The target is a tetratricopeptide repeat protein.

Target sequence: MKLTARVSVTAALLALLTLSATGCNRLKARDELNKGVQAFKAAKYEEAINHFQTSINLDPTYPNGQLYLATAYSYQVVPNLDSPENLQIAQKALDGFHAVLDKDPTNQTALKQIASIDRNIKKLDEAKEYEKKVIALDPNDSEAYYTIGVVDWLQAYDNARKILAQNEGGPGGGLTDDGNGNVKKSKQACAALQAANTNLVADGLANLQKAVEINPSYDDAMQYLNLMYRRKADLECNDDAARKADIAQADSWTQKAMGARKENEKKKEEKAGGGVSMN

Starting binder sequence: MKTLKERYKEAIEQFARKNYEDGDDDDDSDEDKKMAKDFLDRMEDADDDKEAQYVYDQFLEYFF

Computed backbone of the complex, before any changes:
């Protein structure tokens, strides 16, 4: 009883002191968060980061501080830039989104942002891992299926570049990737392509097809179906009929992507008041 | 610290070095080299980070 009463009195005194300080600091944290949001909307991401960090320092419990800080860092990440500075900025964004997940493991924004950053810095296997977590929470998220397919294509493309560059005739010698599977391949190169890319192509086609099934106007997914069928043509080796069928599928998806893109741009113009209005 | 515009420019330069000086013999590479140079010129002409981001988004759309 005495120990419990002393703990309760001490907790009450600490609560009163923290309520006084946190009340003032909580208002200041809100003001700094709002300044950060305004800077972020103006694409002043370094300024936004400073405001969000100040908000968190003033009151770490004020809502959205860590999420907004991580988001602002993510906008400072330059996709596909291989530099220590860019990787460090990416890591700060990743750390922030992981902190969000530590508190809310089903936060789909954090999962999607981690996957996006991972893709932008070439952590492709990790990017797919996080997109699969998004799909587990929302099986109808067409963007998640699309992203897995894109990553599968990037991995298949890189494998094909390396294998075909080592094909007959030395550096550049086995002819470069023409996108039509026409490059004559040694038996060893063909076996290497099949070993490296069969599963990536199959997985990529399945995921990209799912993205289009969920979103029939998904022009980017249709374009990657075209690109993935060109990777499938690499695997047909000397079977010209199978290769030509793959290219026919690729060309069909190119036409669908072009049509869907034109329709999507038309819809954007209608929402923006019927086209380009200058001034 | 480098500005966002400076880092975008660095990314385009890095892309061009890796893809066109590392033995890429694709017949389309001359047109792609011209496009990469055009994006670098447009990036240099960008007046602020917002315009630079727009140029970089177009670069990504063209090449990726």
């Amino acid at each position: 009883m005495k120990l419990t009463a002393r703990v309760s009195v001490t907790a009450a005194l600490l609560a009163l002191l923290t309520l006084s300080a946190t009340g003032c600091n909580r208002l200041k944290a809100r003001d700094e968060l709002n300044k950060g949001v305004q800077a972020f909307k103006a694409a002043k991401y370094e300024e936004a980061i400073n405001h969000f960090q100040t908000s968190i320092n003033l009151d770490p419990t004020y809502p959205n501080g860590q999420l907004y800080l991580a988001t602002a860092y993510s906008y400072q990440v330059v996709p596909n830039l291989d530099s220590p500075e860019n990787l460090q900025i990416a890591q700060k964004a990743l750390d922030g989104f992981h902190a969000v997940l530590d508190k809310d493991p089903t936060n789909q924004t954090a999962l999607k942002q981690i996957a996006s950053i991972d893709r932008n810095i070439k952590k492709l296997d990790e990017a797919k891992e996080y997109e699969k977590k998004v799909i587990a929470l929302d099986p109808n998220d067409s963007e998640a299926y699309y992203t897995i397919g894109v990553v599968d294509w990037l991995q298949a493309y890189d494998n094909a570049r390396k294998i075909l560059a080592q094909n007959e005739g030395g550096p550049g010698g086995g002819l470069t990737d023409d996108g039509n599977g026409n490059v004559k391949k040694s038996k060893q190169a063909c076996a290497a392509l099949q070993a490296a890319n069969t599963n990536l192509v199959a997985d990529g086609l399945a995921n990209l097809q799912k993205a289009v099934e969920i979103n029939p106007s998904y022009d980017d997914a249709m374009q990657y179906l075209n690109l993935m069928y060109r990777r499938k043509a690499d695997l047909e080796c000397n079977d010209d009929a199978a290769r030509k069928a793959d290219i026919a599928q690729a060309d069909s998806w190119t036409q669908k992507a072009m049509g869907a893109r034109k329709e999507n741009e038309k819809k954007k113009e209608e929402k923006a008041g019927g086209g380009v209005s200058m001034n | 610290m480098k500005t966002l515009k400076e880092r975008y420019k660095e990314a385009i330069e890095q892309f061009a070095r890796k893809n066109y000086e590392d033995g890429d013999d694709d017949d389309d590479s001359d047109e792609d080299k011209k496009m990469a140079k055009d994006f670098l010129d447009r990036m240099e002409d960008a007046d602020d980070d917002k315009e630079a981001q727009y140029v970089y988004d177009q670069f990504l759309e063209y090449f990726f």

All structures described here, and every gain, loss or lack of change in binding, were computed rather than measured.

## Mutant 1: M1S, L40V, Q53K, F64Y

With M1S, L40V, Q53K and F64Y in the starting binder, predicted binding was stronger. Ser1 only grazed the target's Glu85, against which Met1 had packed, and position 40 remained out of steady contact. In helix 3, Gln53 had hydrogen-bonded to the target's Tyr45, whereas Lys53 lay against its Tyr75. Tyr64 kept the phenylalanine's packing on target Asn80 and its backbone hydrogen bond to target Tyr224. No single substitution could be credited, and all four were carried forward as the running best.

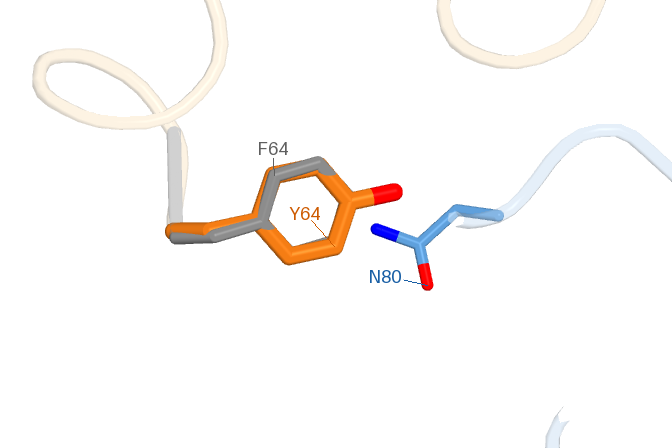
F64Y beside target Asn80, with the old side chain in gray, the new one in orange and target residues in blue. Each close-up shows one of several predicted models, with close polar atoms joined by dashes; only those that persist from model to model count as bonds in the text.

## Mutant 2: K2I, Q14K, K18V, D49G

Combining K2I, Q14K, K18V and D49G decreased predicted affinity. In helix 1, Gln14 had packed against the target's Asp82 and hydrogen-bonded to its backbone. Lys14 formed a salt bridge with that aspartate instead, while Val18 lost the faint contact Lys18 had made with it. Positions 2 and 49 stayed marginal. An exposed charge pair may have been a poor trade for a backbone hydrogen bond, although the other substitutions could also have contributed.

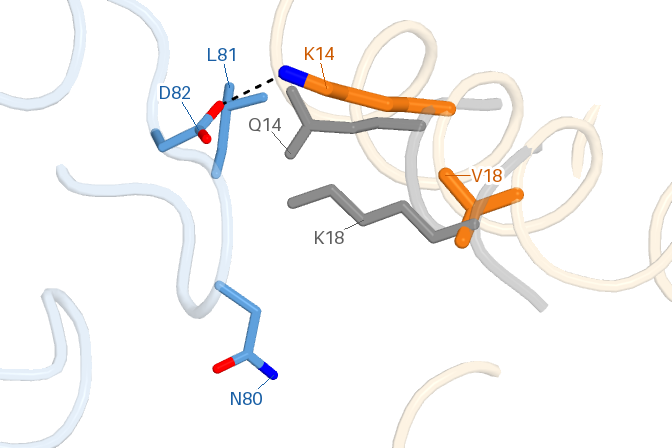
Q14K and K18V near target Asn80, Leu81 and Asp82.

## Mutant 3: E10H, A11M, L60M, Y64W

The mutant carrying E10H, A11M, L60M and Y64W was predicted to bind far worse. All four positions had rested on one target loop: Glu10 and Ala11 on Leu81, Leu60 on Pro79, and Tyr64 on Asn80. Extra bulk may have crowded this loop, but the mutant could not be placed reliably on the target, so its contacts were unknown.

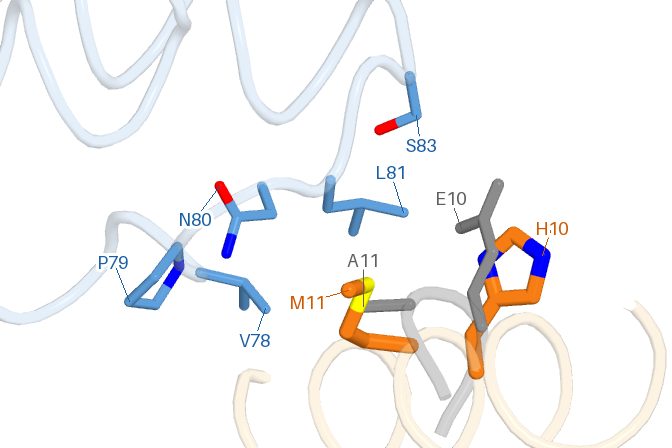
A11M and E10H with target Val78, Pro79, Asn80, Leu81 and Ser83.

## Mutant 4: S1T

S1T left computed binding essentially unchanged. Like serine, threonine only brushed the target's Glu85, so its extra methyl group apparently found little to do at the binder's N-terminus. The binder's Lys53 also came away from target Tyr75, at no evident cost. Ser1 was retained.

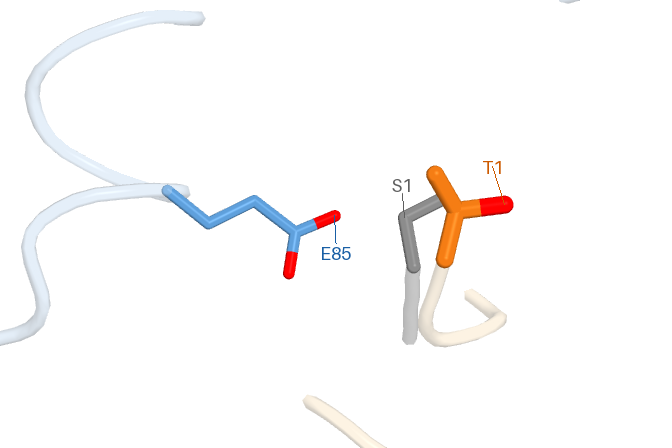
S1T beside target Glu85.

## Mutant 5: A11M

With A11M alone, computed binding went down sharply. Ala11, in helix 1, had packed on the target's Leu81. Methionine reached Val78 and Asn80 as well, but the binder's Gln14 lost its packing against target Asp82. The longer side chain probably kept the helix from seating properly on the loop, even though it touched more residues itself. This substitution was enough to produce a large predicted loss without the other three in mutant 3.

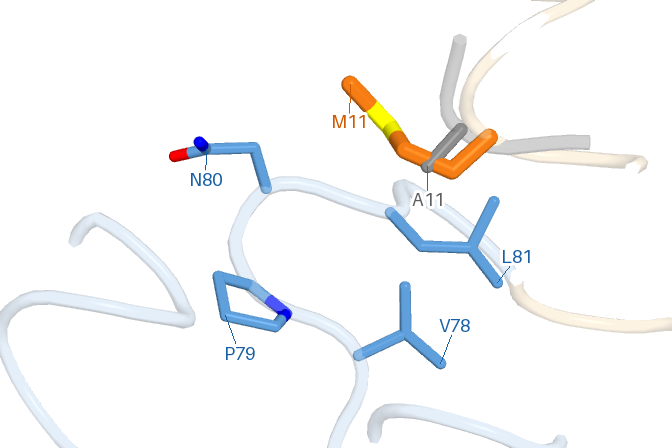
A11M against target Val78, Pro79, Asn80 and Leu81.

## Mutant 6: K2H, R7K, A11L, L60S

Together, K2H, R7K, A11L and L60S had a strongly negative predicted effect. In the running best, Arg7 of helix 1 hydrogen-bonded to the target's Gln76, including its backbone, and packed on Leu81 and Glu85. Lysine offered the same charge with fewer hydrogen-bond donors. Leucine added bulk at position 11, and serine removed most of the nonpolar side chain that had covered target Pro79. Any of these might have mattered, but no trustworthy model of the complex emerged.

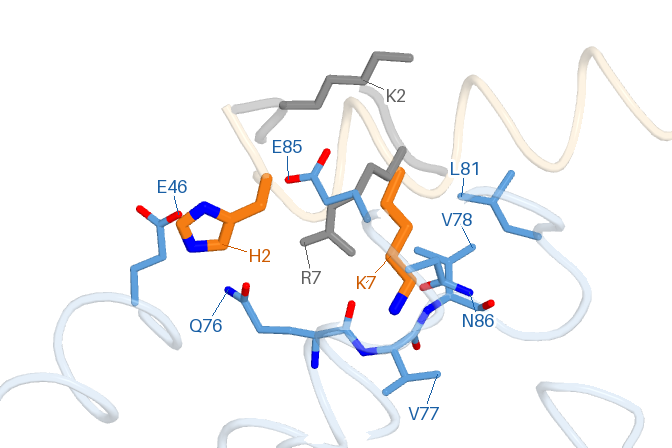
R7K and K2H, laid onto the earlier design's pose, near target Gln76, Leu81, Glu85 and Asn86.

## Mutant 7: R7I

R7I made predicted binding much weaker. Isoleucine is short, branched and nonpolar, and its side chain could not supply the hydrogen bonds that Arg7 had donated to the target's Gln76. The binding mode became uncertain, suggesting that the arginine helped anchor helix 1.

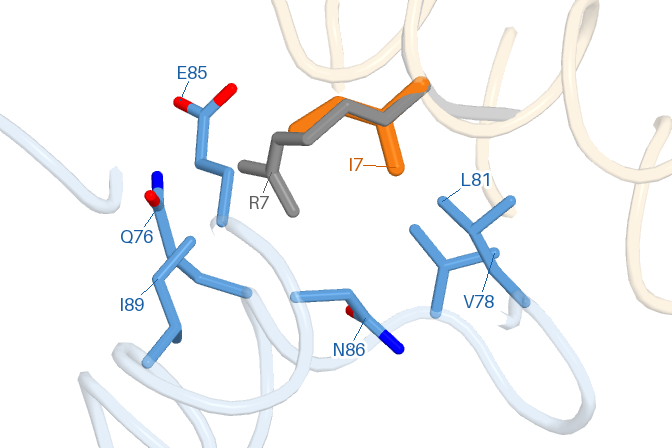
R7I, laid onto the earlier design's pose, among target Gln76, Val78, Leu81 and Glu85.

## Mutant 8: D49N

D49N increased predicted affinity. Asp49, in helix 3, had made only glancing contact with the target's Ala43, whereas Asn49 hydrogen-bonded to that residue's backbone. The neighboring binder residue, Lys50, gained a hydrogen bond to the backbone of target Lys41, while Lys53 left target Tyr75. Asparagine is about the size of aspartate but is neutral and can donate a hydrogen bond, which plausibly suited the exposed backbone here. This mutant became the running best.

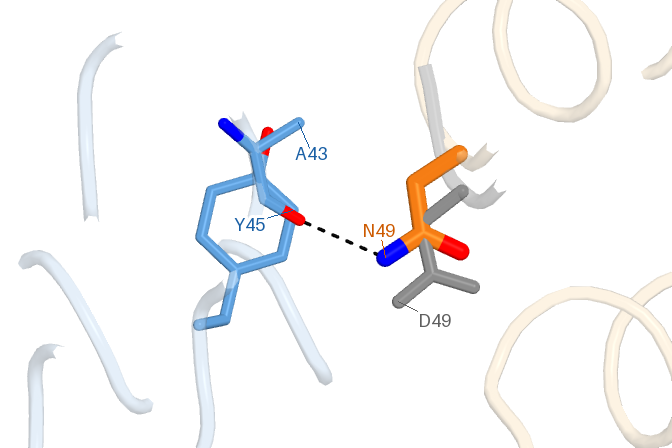
D49N near target Ala43 and Tyr45.

## Mutant 9: D57N

The predicted effect of D57N was neutral, and it was not kept. Although also in helix 3, position 57 made no lasting target contact as either residue, so the new amide apparently lacked a partner. A backbone hydrogen bond appeared between the binder's Lys2 and the target's Glu85, without a discernible benefit.

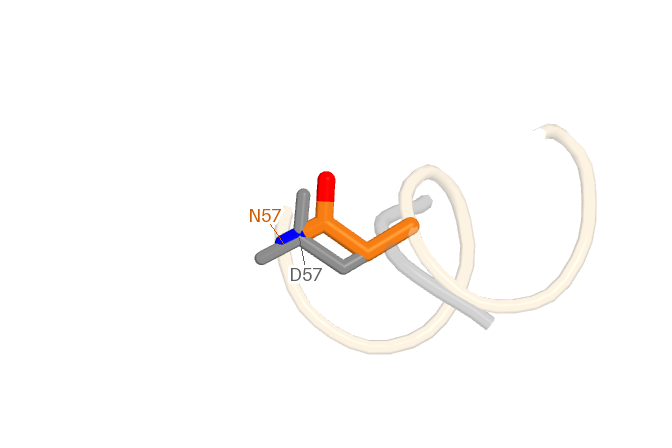
D57N, with no target residue close enough to be drawn.

## Mutant 10: E61D

E61D was predicted to bind about as well as the running best, which stayed in place. The substitution shortened an acidic side chain in helix 3 that did not engage the target before or after. The binder's Lys2 again formed its backbone hydrogen bond to target Glu85.

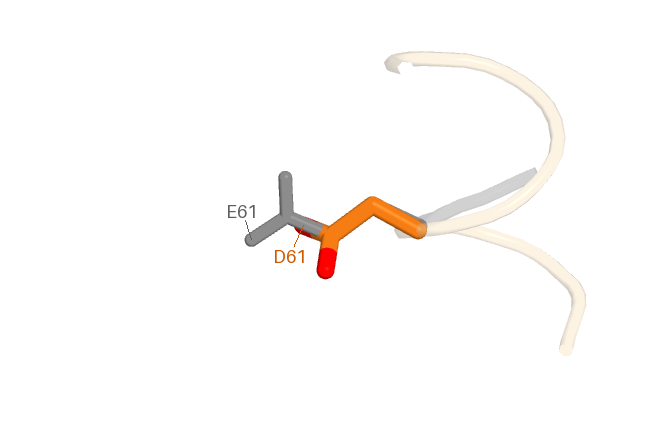
E61D, with no target residue near enough to appear.

## Mutant 11: K50A

Predicted affinity held steady with K50A. Lys50 had hydrogen-bonded to the backbone of the target's Lys41 and packed on its Ala43. Alanine kept only a light touch on Ala43, and the Lys2 bond to target Glu85 reappeared. The lysine's contacts therefore seemed dispensable, hinting that the gain from D49N owed more to the asparagine itself. The running best kept Lys50.

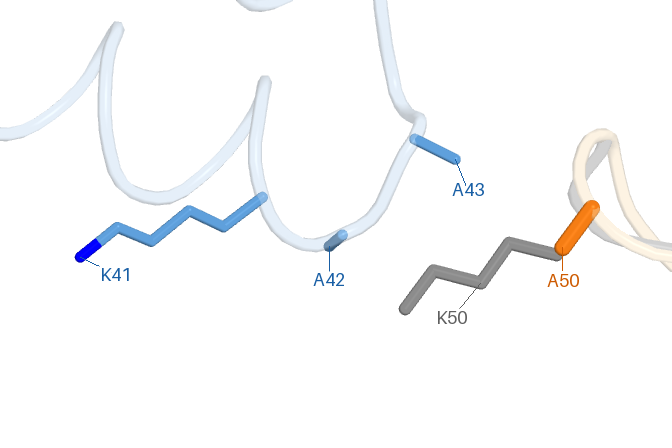
K50A beside target Lys41, Ala42 and Ala43.

## Mutant 12: D27E

D27E made no appreciable difference to computed binding and was set aside. Neither acidic residue at this helix 2 position had a stable contact with the target. The bond from the binder's Lys2 to target Glu85 turned up once more, and its recurrence across unrelated substitutions suggested a loosely held terminus.

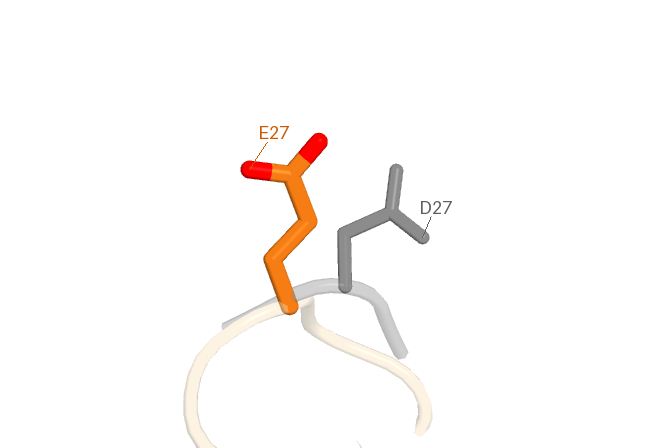
D27E, with no target residue within drawing range.

## Mutant 13: A11G

With A11G, predicted binding stayed about the same. Removing the methyl group cost most of the packing on the target's Leu81. However, the binder's Gln14 now packed on Leu81 and hydrogen-bonded to the backbone of target Asn80, and the Lys2 bond returned. These contacts may have offset the loss. Position 11 thus tolerated shrinking far better than it had tolerated methionine, though Ala11 remained in the running best.

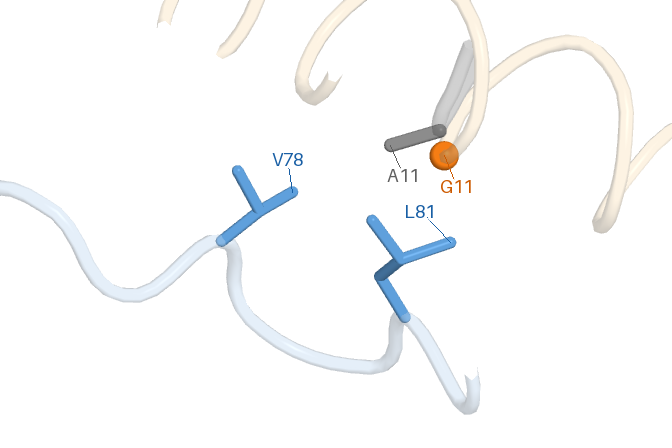
A11G next to target Val78 and Leu81.

## Mutant 14: S1N, Y8H, A11L, K18R

Computed binding fell steeply with S1N, Y8H, A11L and K18R. Ser1 and Lys18 had been peripheral, but Tyr8 had packed on the target's Val78 and Ala11 on its Leu81. No dependable binding geometry was obtained. Crowding by Leu11 would fit the methionine result, although the smaller, more polar ring of His8 could also have contributed.

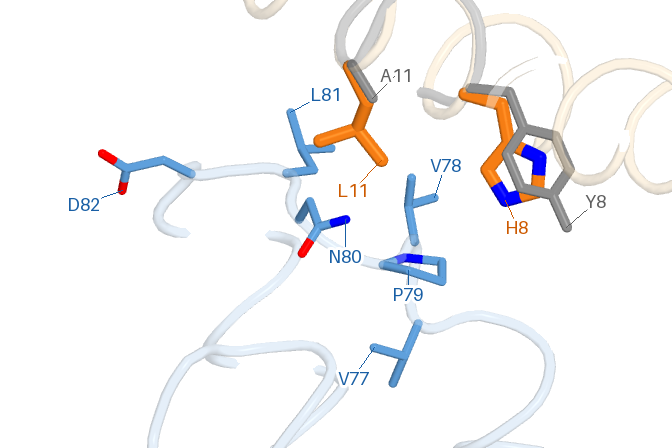
A11L and Y8H, laid onto the earlier design's pose, along the target stretch from Val77 to Asp82.

## Mutant 15: L4V, Y8F, A11Y, Q14A

L4V, Y8F, A11Y and Q14A, all in helix 1, greatly decreased predicted affinity. Val4 still packed on the target's Tyr45 and Gln76, Phe8 on its Val78, and Tyr11 on its Leu81. However, Ala14 lost both the hydrogen bond and the packing at target Asp82, and the binder's Glu10 came off Leu81. The bulky tyrosine may have pried the helix from the loop, but its effect could not be separated from the other changes, particularly the loss of Gln14.

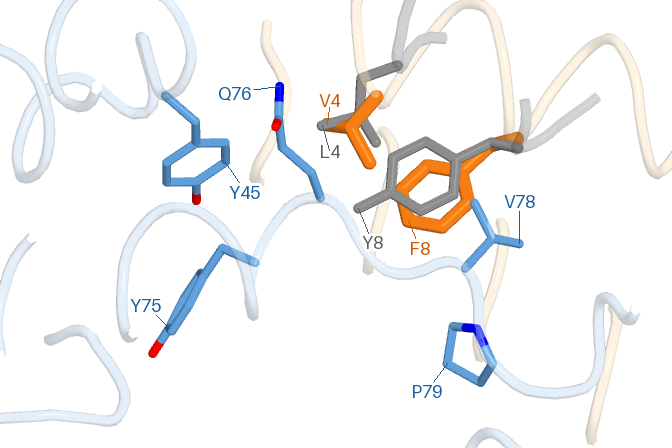
L4V and Y8F with target Tyr45, Tyr75, Gln76, Val78 and Pro79.

## Mutant 16: R7D

The predicted effect of R7D was large and negative. Asp7 still packed on the target's Leu81, but lost the arginine's hydrogen bond to the Gln76 backbone and its contact with Glu85. It also put a negative charge near that glutamate. Since uncharged isoleucine had also fared badly, losing arginine's reach and hydrogen-bond donors was the likelier common cause.

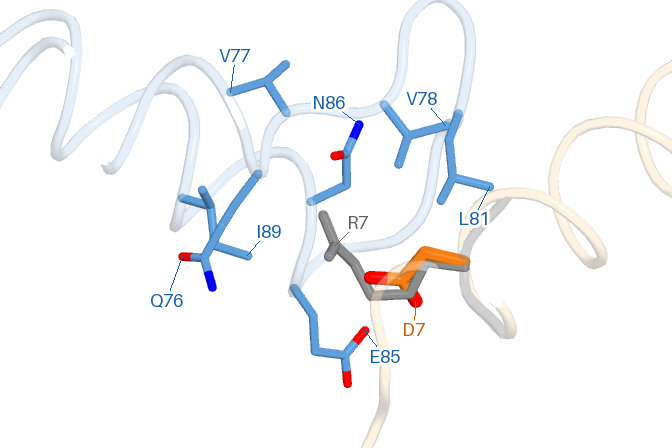
R7D among target Gln76, Val78, Leu81, Glu85 and Asn86.

## What the predictions favored

The best design overall was mutant 8, carrying M1S, L40V, D49N, Q53K and F64Y. It was predicted to bind far better than the starting binder, with a confidently modelled interface.

Final binder sequence: SKTLKERYKEAIEQFARKNYEDGDDDDDSDEDKKMAKDFVDRMEDADDNKEAKYVYDQFLEYFY

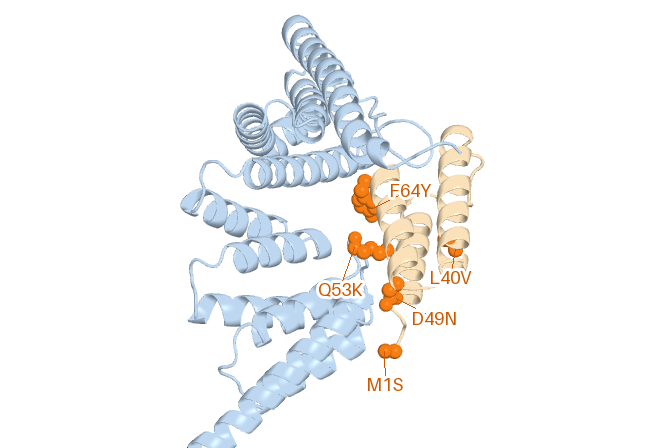
The final complex, with the target in pale blue, the binder in pale orange and side chains that differ from the start as orange spheres.

The predictions favored a binder that fitted closely around the target's Val78 to Asp82 loop and hydrogen-bonded to exposed backbone. The clearest preferences were arginine at binder position 7, reaching target Gln76, and a small residue, alanine or glycine, at position 11 against Leu81. Neutral asparagine was favored over aspartate at position 49, beside target Ala43. Gln14 also looked worth keeping at target Asp82, though it was only changed in combination.

Nonpolar and aromatic side chains supplied much of the remaining packing: Leu4 on target Tyr45 and Gln76, Tyr8 and Tyr56 on Val78, Tyr56 and Leu60 on Pro79, and Tyr64 on Asn80. None of these was tested alone. Single substitutions at binder positions 1, 27, 50, 57 and 61 made little predicted difference. The changes to avoid, according to the predictions, were adding bulk at position 11 and replacing Arg7 with a short nonpolar or acidic residue.